# Shaping a minibinder against a STAS domain

A tryptophan, with its broad double ring, sits on one of the helices that make up this site on a STAS domain-containing protein. Facing it is a helical minibinder of 94 residues.

The target's sequence: MTTKLAVRNPGVLELIGNVDRDTVPELWKNIQSVNFDLPEMELALDKVKRFDSAGLVMLIHLLEHAKNRKCHIMLSFVPDELKILFQLYNVESVIEKHI

The starting binder's sequence: MNEEYKRVIRELDALLAQVEELKELGSEAIDFEKLDEIKEAIEDWLELLEEEQEKSDEDEEAREAFKFIIRFARIFIRLVRGFLRRVRRKLAAQ

Predicted structure:
Amino acid sequence: MTTKLAVRNPGVLELIGNVDRDTVPELWKNIQSVNFDLPEMELALDKVKRFDSAGLVMLIHLLEHAKNRKCHIMLSFVPDELKILFQLYNVESVIEKHI
Amino acid sequence: MNEEYKRVIRELDALLAQVEELKELGSEAIDFEKLDEIKEAIEDWLELLEEEQEKSDEDEEAREAFKFIIRFARIFIRLVRGFLRRVRRKLAAQ
Repeated sequence: MTTKLAVRNPGVLELIGNVDRDTVPELWKNIQSVNFDLPEMELALDKVKRFDSAGLVMLIHLLEHAKNRKCHIMLSFVPDELKILFQLYNVESVIEKHI
Repeated sequence: MNEEYKRVIRELDALLAQVEELKELGSEAIDFEKLDEIKEAIEDWLELLEEEQEKSDEDEEAREAFKFIIRFARIFIRLVRGFLRRVRRKLAAQ
């Protein structure tokens, strides 16, 4: 399965596949082609198979990329695995604004 | 430029693996000197990347790749600092 950021519905994006050290480089190229024109968009995570620490870095980078384009991302279907990473790296206060 | 990006990711991955290993060992086994060494290595490496970006302004795709790598490294450093703060806080509470 190919890792990608795709449009699920108007105003709703989704991440699909493994979001990890092996896939982040190509995923970032894909992200740059996605339009963040809306003041708020949803990012659904229910189809993500795996996150690691590199995936967390990419997620934060994506949130900041959207914010720089005046688009606030709201995360949905956040896996427990990712919540553990939020706690471990002490980023809960940053992420709370996006849940 | 794809090969340069892969090299950078491999180096970041190696540093991430060291942080993950320290995470698995728990607070009692943490070597703060080793953690400080990892943090300094990342910071030194970021400085080298910024120097390389200044020299490699010939190709728009290469320029964008360096911008991504630098932002990625900056976020990673922030995560490592957050992890270090959490561990130090746990030790101080003992």

Each round applies one or two substitutions to the running best and compares the result with it. All structures and outcomes here are model predictions, with no experiment behind them.

## 1. What happens when binder lysine 23 changes to arginine?

Predicted affinity stays about the same. Both side chains, on the binder's first helix, rest against target Leu88, probably through the hydrocarbon stem they share. The starting design remains the running best.

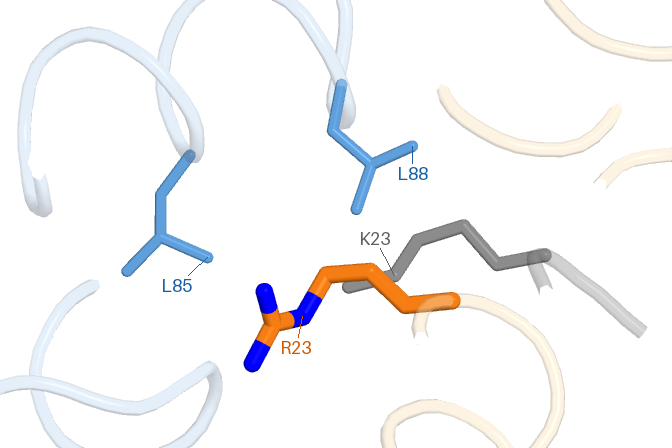
Lysine 23 to arginine near target Leu85 and Leu88, with the old side chain gray, the new one orange and target residues blue. Dashes in these pictures mark polar contacts in a single prediction; the text counts only contacts that most of the models share.

## 2. What does changing binder aspartate 13 to isoleucine do?

It increases predicted affinity, and the substitution is carried forward. This first-helix position gives up a salt bridge with target Arg21 but still lies against that residue, suggesting that nonpolar contact serves better here than charge pairing. Binder Glu20 also gains a hydrogen bond to the backbone of target Ser53, while binder Tyr5, Phe68 and Phe76 each lose some contact.

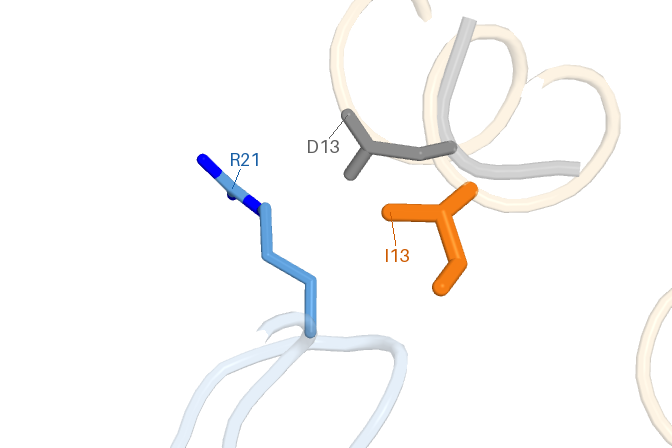
Aspartate 13 to isoleucine beside target Arg21.

## 3. How does the binder fare with phenylalanine 72 to isoleucine and arginine 89 to asparagine?

Predicted affinity decreases, so neither is kept. On the third helix, Phe72 reaches target Val24, Trp28, Ala54 and Val57, whereas the smaller isoleucine reaches only Val57. Asn89 also lacks the arginine's hydrogen bond to target Asn90. Either loss could be responsible.

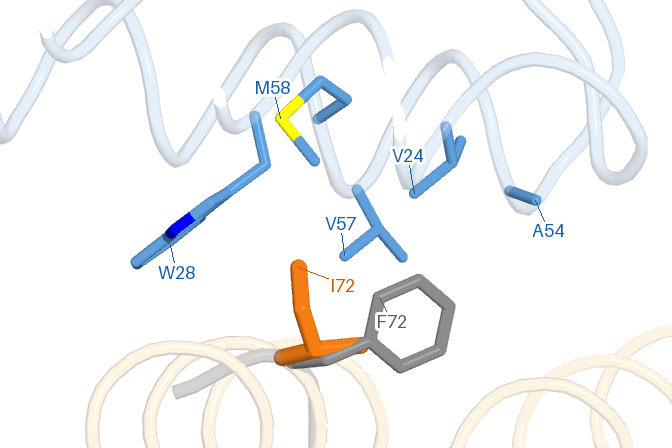
Phenylalanine 72 to isoleucine among target Val24, Trp28, Ala54, Val57 and Met58.

## 4. What follows from binder leucine 16 to tyrosine?

A large decrease in predicted affinity follows, and Leu16 stays. The leucine, on the first helix, nestles against target Ser53 and Ala54. The variant cannot be placed reliably on the target, so its contacts are unknown, but a long, polar-tipped ring may fit poorly so close to the target's backbone.

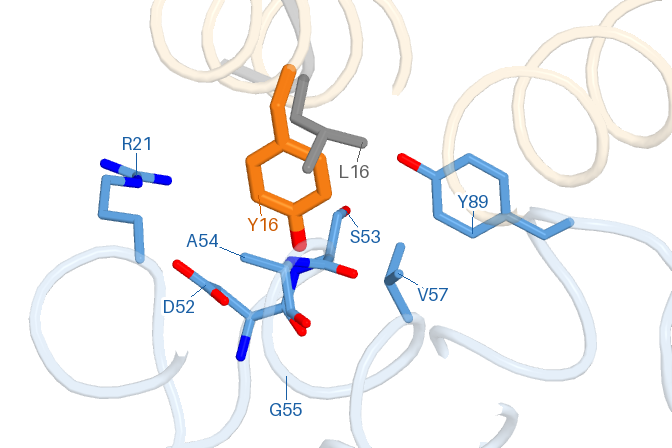
Leucine 16 to tyrosine, laid onto the earlier design's pose, near target Arg21, Asp52, Ser53, Ala54, Val57 and Tyr89.

## 5. What is the effect of binder isoleucine 75 to methionine?

Predicted affinity decreases sharply, and the substitution is dropped. Ile75 sits on the third helix against target Val57, Ile60 and His61, while the methionine variant has no dependable binding arrangement. Both residues are hydrophobic, so the compact, branched shape of isoleucine probably matters.

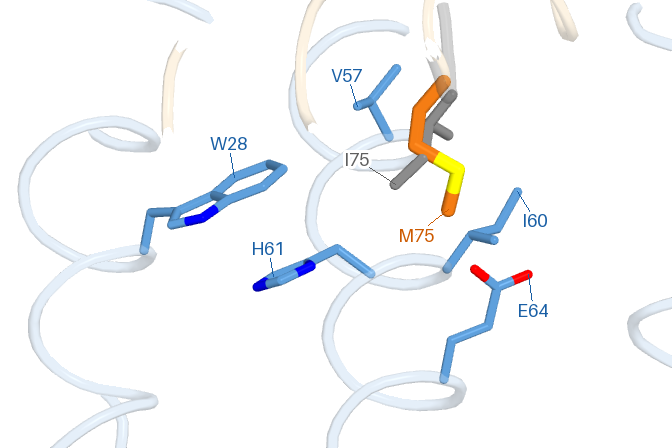
Isoleucine 75 to methionine near target Trp28, Val57, Ile60, His61 and Glu64.

## 6. And if binder lysine 23 changes to asparagine?

There is little change in predicted affinity, and Lys23 is retained. Asparagine still touches target Leu88, and elsewhere the binder's Glu64 gains a hydrogen bond to target Gln32. With lysine, arginine and asparagine performing alike, neither length nor positive charge seems important here.

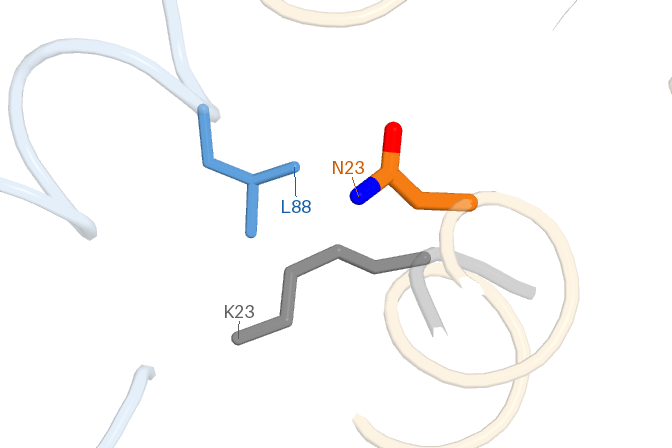
Lysine 23 to asparagine beside target Leu88.

## 7. What comes of pairing isoleucine 9 to leucine with alanine 65 to glutamate in the binder?

Together they increase predicted affinity and enter the running best. On the first helix, Ile9 only grazes target Pro25, whereas leucine, branching farther from the backbone, settles against it. Position 65, on the third helix, has no lasting target contact in either form at this stage. The closer fit at position 9 is a plausible cause, but the two effects cannot be separated.

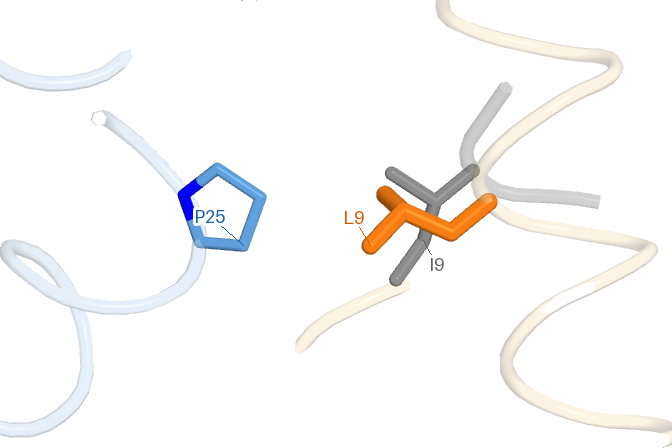
Isoleucine 9 to leucine beside target Pro25.

## 8. How does binder phenylalanine 72 to tyrosine turn out?

Predicted affinity decreases, and Phe72 stays. Tyrosine keeps target Val24 and Val57, adds Met58 and hydrogen-bonds to the backbone of Ala54, but loses Trp28. Binder Arg71 also loses its contact with Trp28 and its hydrogen bond to target His61. The new bond may not repay the cost of fitting a hydroxyl into this largely nonpolar patch.

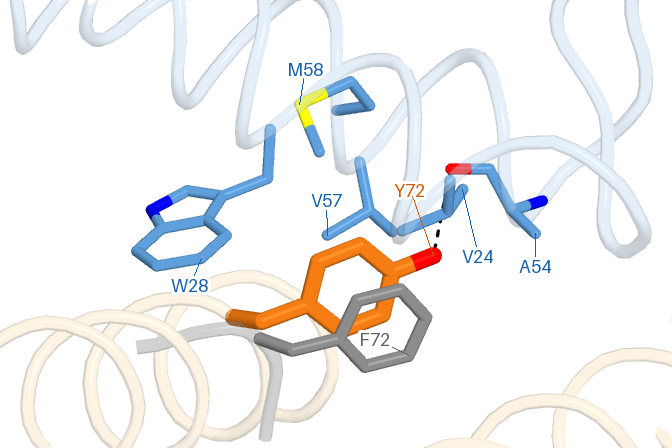
Phenylalanine 72 to tyrosine among target Val24, Trp28, Ala54, Val57 and Met58.

## 9. What does binder glutamate 20 to aspartate change?

Predicted affinity holds roughly level, so Glu20 remains. On the first helix, glutamate leans on target Ser53 and hydrogen-bonds to both its side chain and its backbone. The shorter aspartate keeps the side-chain bond and gains a salt bridge with target Arg21, apparently an even trade. Both lie near the like charge of target Asp52.

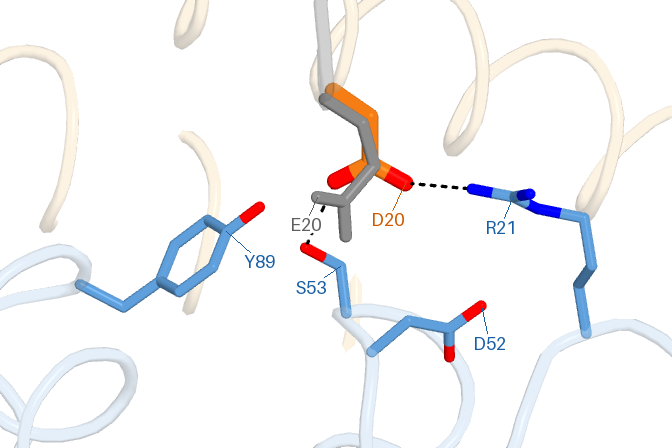
Glutamate 20 to aspartate near target Arg21, Asp52, Ser53 and Tyr89.

## 10. Where does binder phenylalanine 76 to isoleucine lead?

It leads to an increase in predicted affinity and a new running best. Both residues merely brush target Val57 from the third helix, so direct contact does not explain the gain. The smaller side chain may let the helices settle differently: binder Met1 now meets target Trp28, and binder Leu9 and Ile13 meet target Val24, though contacts made by binder Val19, Phe68 and Arg71 are lost.

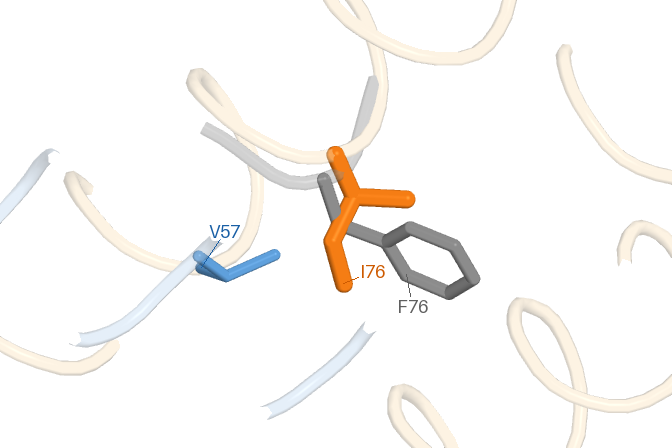
Phenylalanine 76 to isoleucine near target Val57.

## 11. What happens with leucine 16 to proline and phenylalanine 83 to valine in the binder?

The pair greatly decreases predicted affinity and is discarded. Leu16 lies against target Ser53 and Ala54, and Phe83, on the third helix, covers target Leu88 and Tyr89. No trustworthy complex emerges for the variant. Proline tends to disrupt helices and valine has much less reach than phenylalanine, so either or both may be the cause.

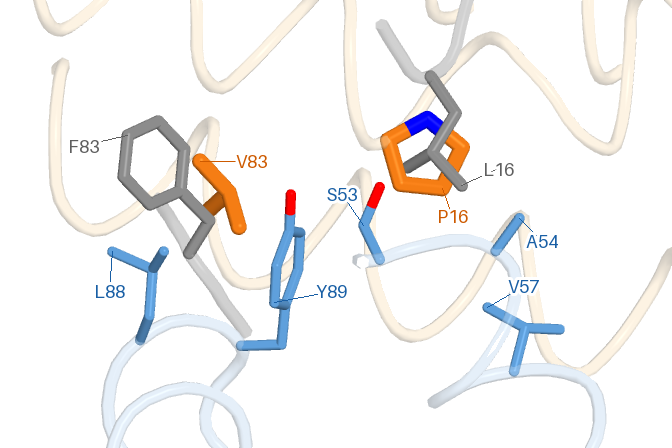
Leucine 16 to proline and phenylalanine 83 to valine near target Ser53, Ala54, Val57, Leu88 and Tyr89.

## 12. How does the design respond to binder leucine 9 to threonine?

Predicted affinity decreases steeply, and Leu9 is kept. Leucine spans target Val24 and Pro25, while the short, polar threonine only skims Pro25. Binder Ile13 also loses Val24, and at target Trp28, binder Arg71 and Phe72 take over from Met1 and Glu65. Leucine's nonpolar reach seems to hold this end of the helix in place.

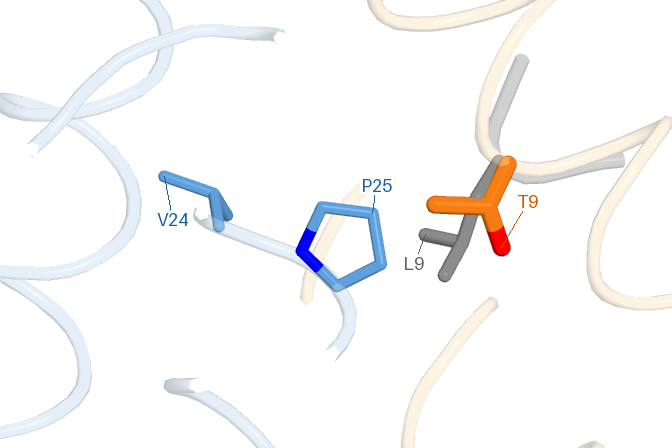
Leucine 9 to threonine beside target Val24 and Pro25.

## 13. What about the binder's glutamate 64 to alanine?

Predicted affinity is essentially unchanged, as is the running best. Either residue makes only glancing contact with target Trp28 and Gln32, so the glutamate probably contributes little.

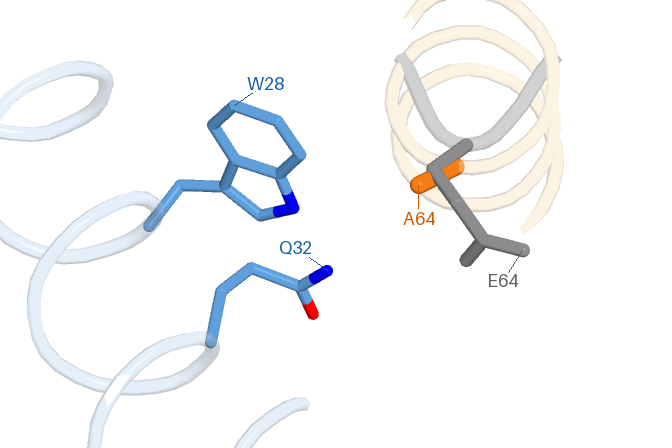
Binder glutamate 64 to alanine near target Trp28 and Gln32.

## 14. What results from isoleucine 13 to tryptophan with glutamate 64 to arginine in the binder?

The result is a decrease in predicted affinity, and both are set aside. Trp13 keeps target Arg21 but exchanges Val24 for Ala54, while Arg64 makes no stable target contact. Binder Leu9 loses Val24 and binder Leu16 loses Ala54, although binder Arg71 gains a salt bridge with the target's Glu64. The bulky ring may displace its neighbors, but an effect of the arginine cannot be excluded.

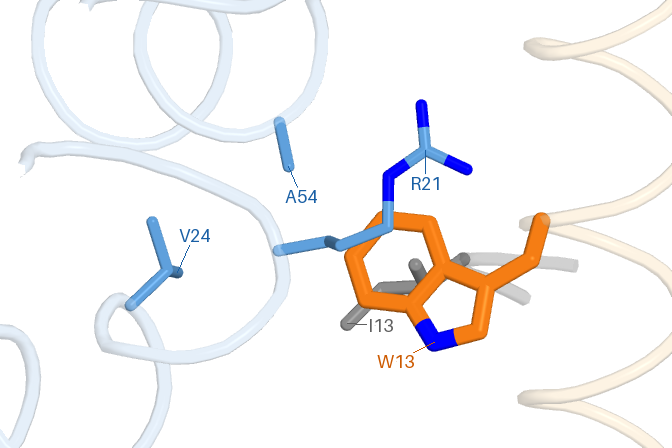
Isoleucine 13 to tryptophan near target Arg21, Val24 and Ala54.

## 15. How does binder phenylalanine 68 to tryptophan compare?

It decreases predicted affinity and is not adopted. From the third helix, Phe68 touches target Val24, Trp28, Met58 and His61. Tryptophan keeps only Trp28 of these and picks up Pro25, while binder Met1 loses Trp28 and binder Leu9 loses Val24. The larger ring appears unable to sit in the same hollow.

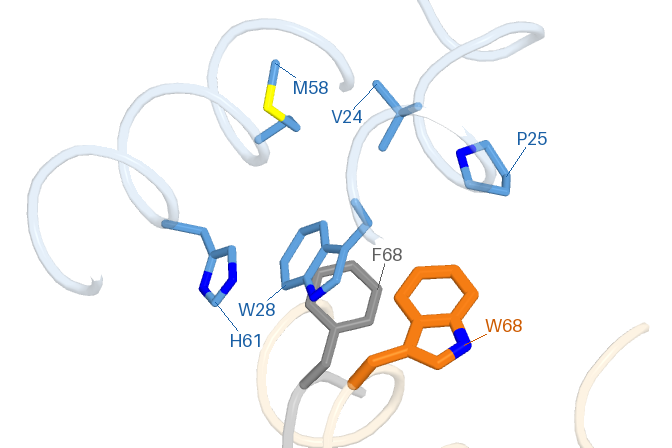
Phenylalanine 68 to tryptophan among target Val24, Pro25, Trp28, Met58 and His61.

## 16. What is the outcome of binder glycine 82 to isoleucine?

Predicted affinity decreases by a wide margin, so Gly82 stays. Glycine, on the third helix, has only faint contact with target Tyr89 and Asn90. Isoleucine presses against both, and binder Leu9 loses distant target Val24. The added bulk may wedge the helix away from its preferred position, so more local contact need not mean a better fit.

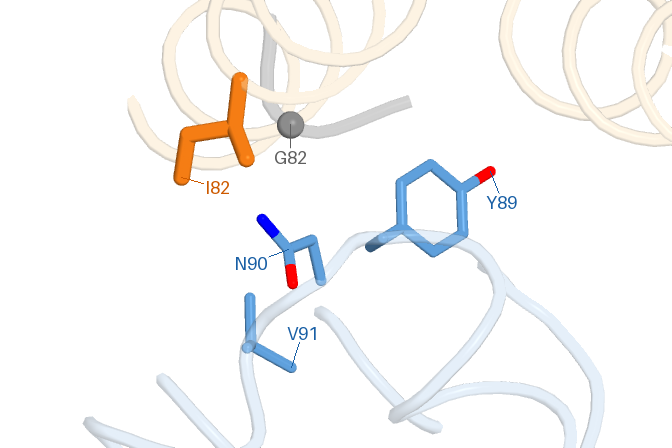
Glycine 82 to isoleucine near target Tyr89, Asn90 and Val91.

## 17. What does binder glycine 26 to proline bring?

It brings an increase in predicted affinity and is carried forward. Neither residue at this loop position engages the target consistently, so contacts offer no explanation. Proline restricts backbone motion and may steady the loop after the first helix.

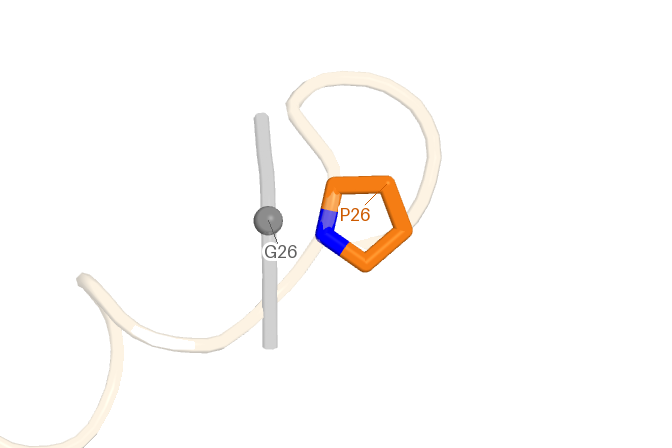
Glycine 26 to proline, with no target residue close enough to be drawn.

## What this target asks of a binder

The best design overall comes from round 17 and has much higher predicted affinity than the start, with a confidently modelled interface. It carries isoleucine 9 to leucine, aspartate 13 to isoleucine, glycine 26 to proline, alanine 65 to glutamate and phenylalanine 76 to isoleucine.

Its sequence: MNEEYKRVLRELIALLAQVEELKELPSEAIDFEKLDEIKEAIEDWLELLEEEQEKSDEDEEAREEFKFIIRFARIIIRLVRGFLRRVRRKLAAQ

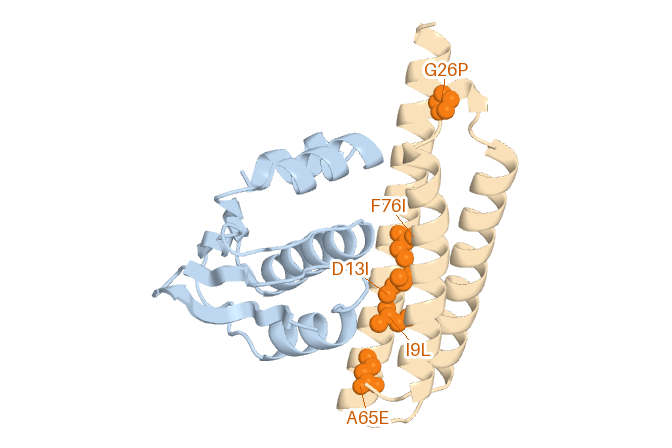
The final complex, with the target pale blue, the binder pale orange and side chains that differ from the start as orange spheres.

The predictions favor closely fitted nonpolar side chains on two binder helices. On the first, Leu9 and Ile13 cover target Val24, and Leu16 meets target Ser53, Ala54 and Tyr89. On the third, phenylalanines at 68 and 72 fill the patch around target Val24, Trp28, Val57 and Met58, and branched Ile75 fits against target Val57, Ile60 and His61. Binder Leu79 and Phe83 extend this surface to target Tyr89, though neither is varied alone.

Polar contacts border that core. Either acid suits binder position 20 beside target Ser53. Binder Arg78 and Arg86, never substituted, pair with target Glu64 and Glu92 respectively. Binder position 23 accepts varied polar residues, and position 64 accepts alanine. Away from close contact, the predictions favor isoleucine at binder position 76 and proline in the loop at 26.

They argue against larger rings at binder positions 16, 68 and 72, a short polar residue at 9, methionine at 75 and bulk at 82.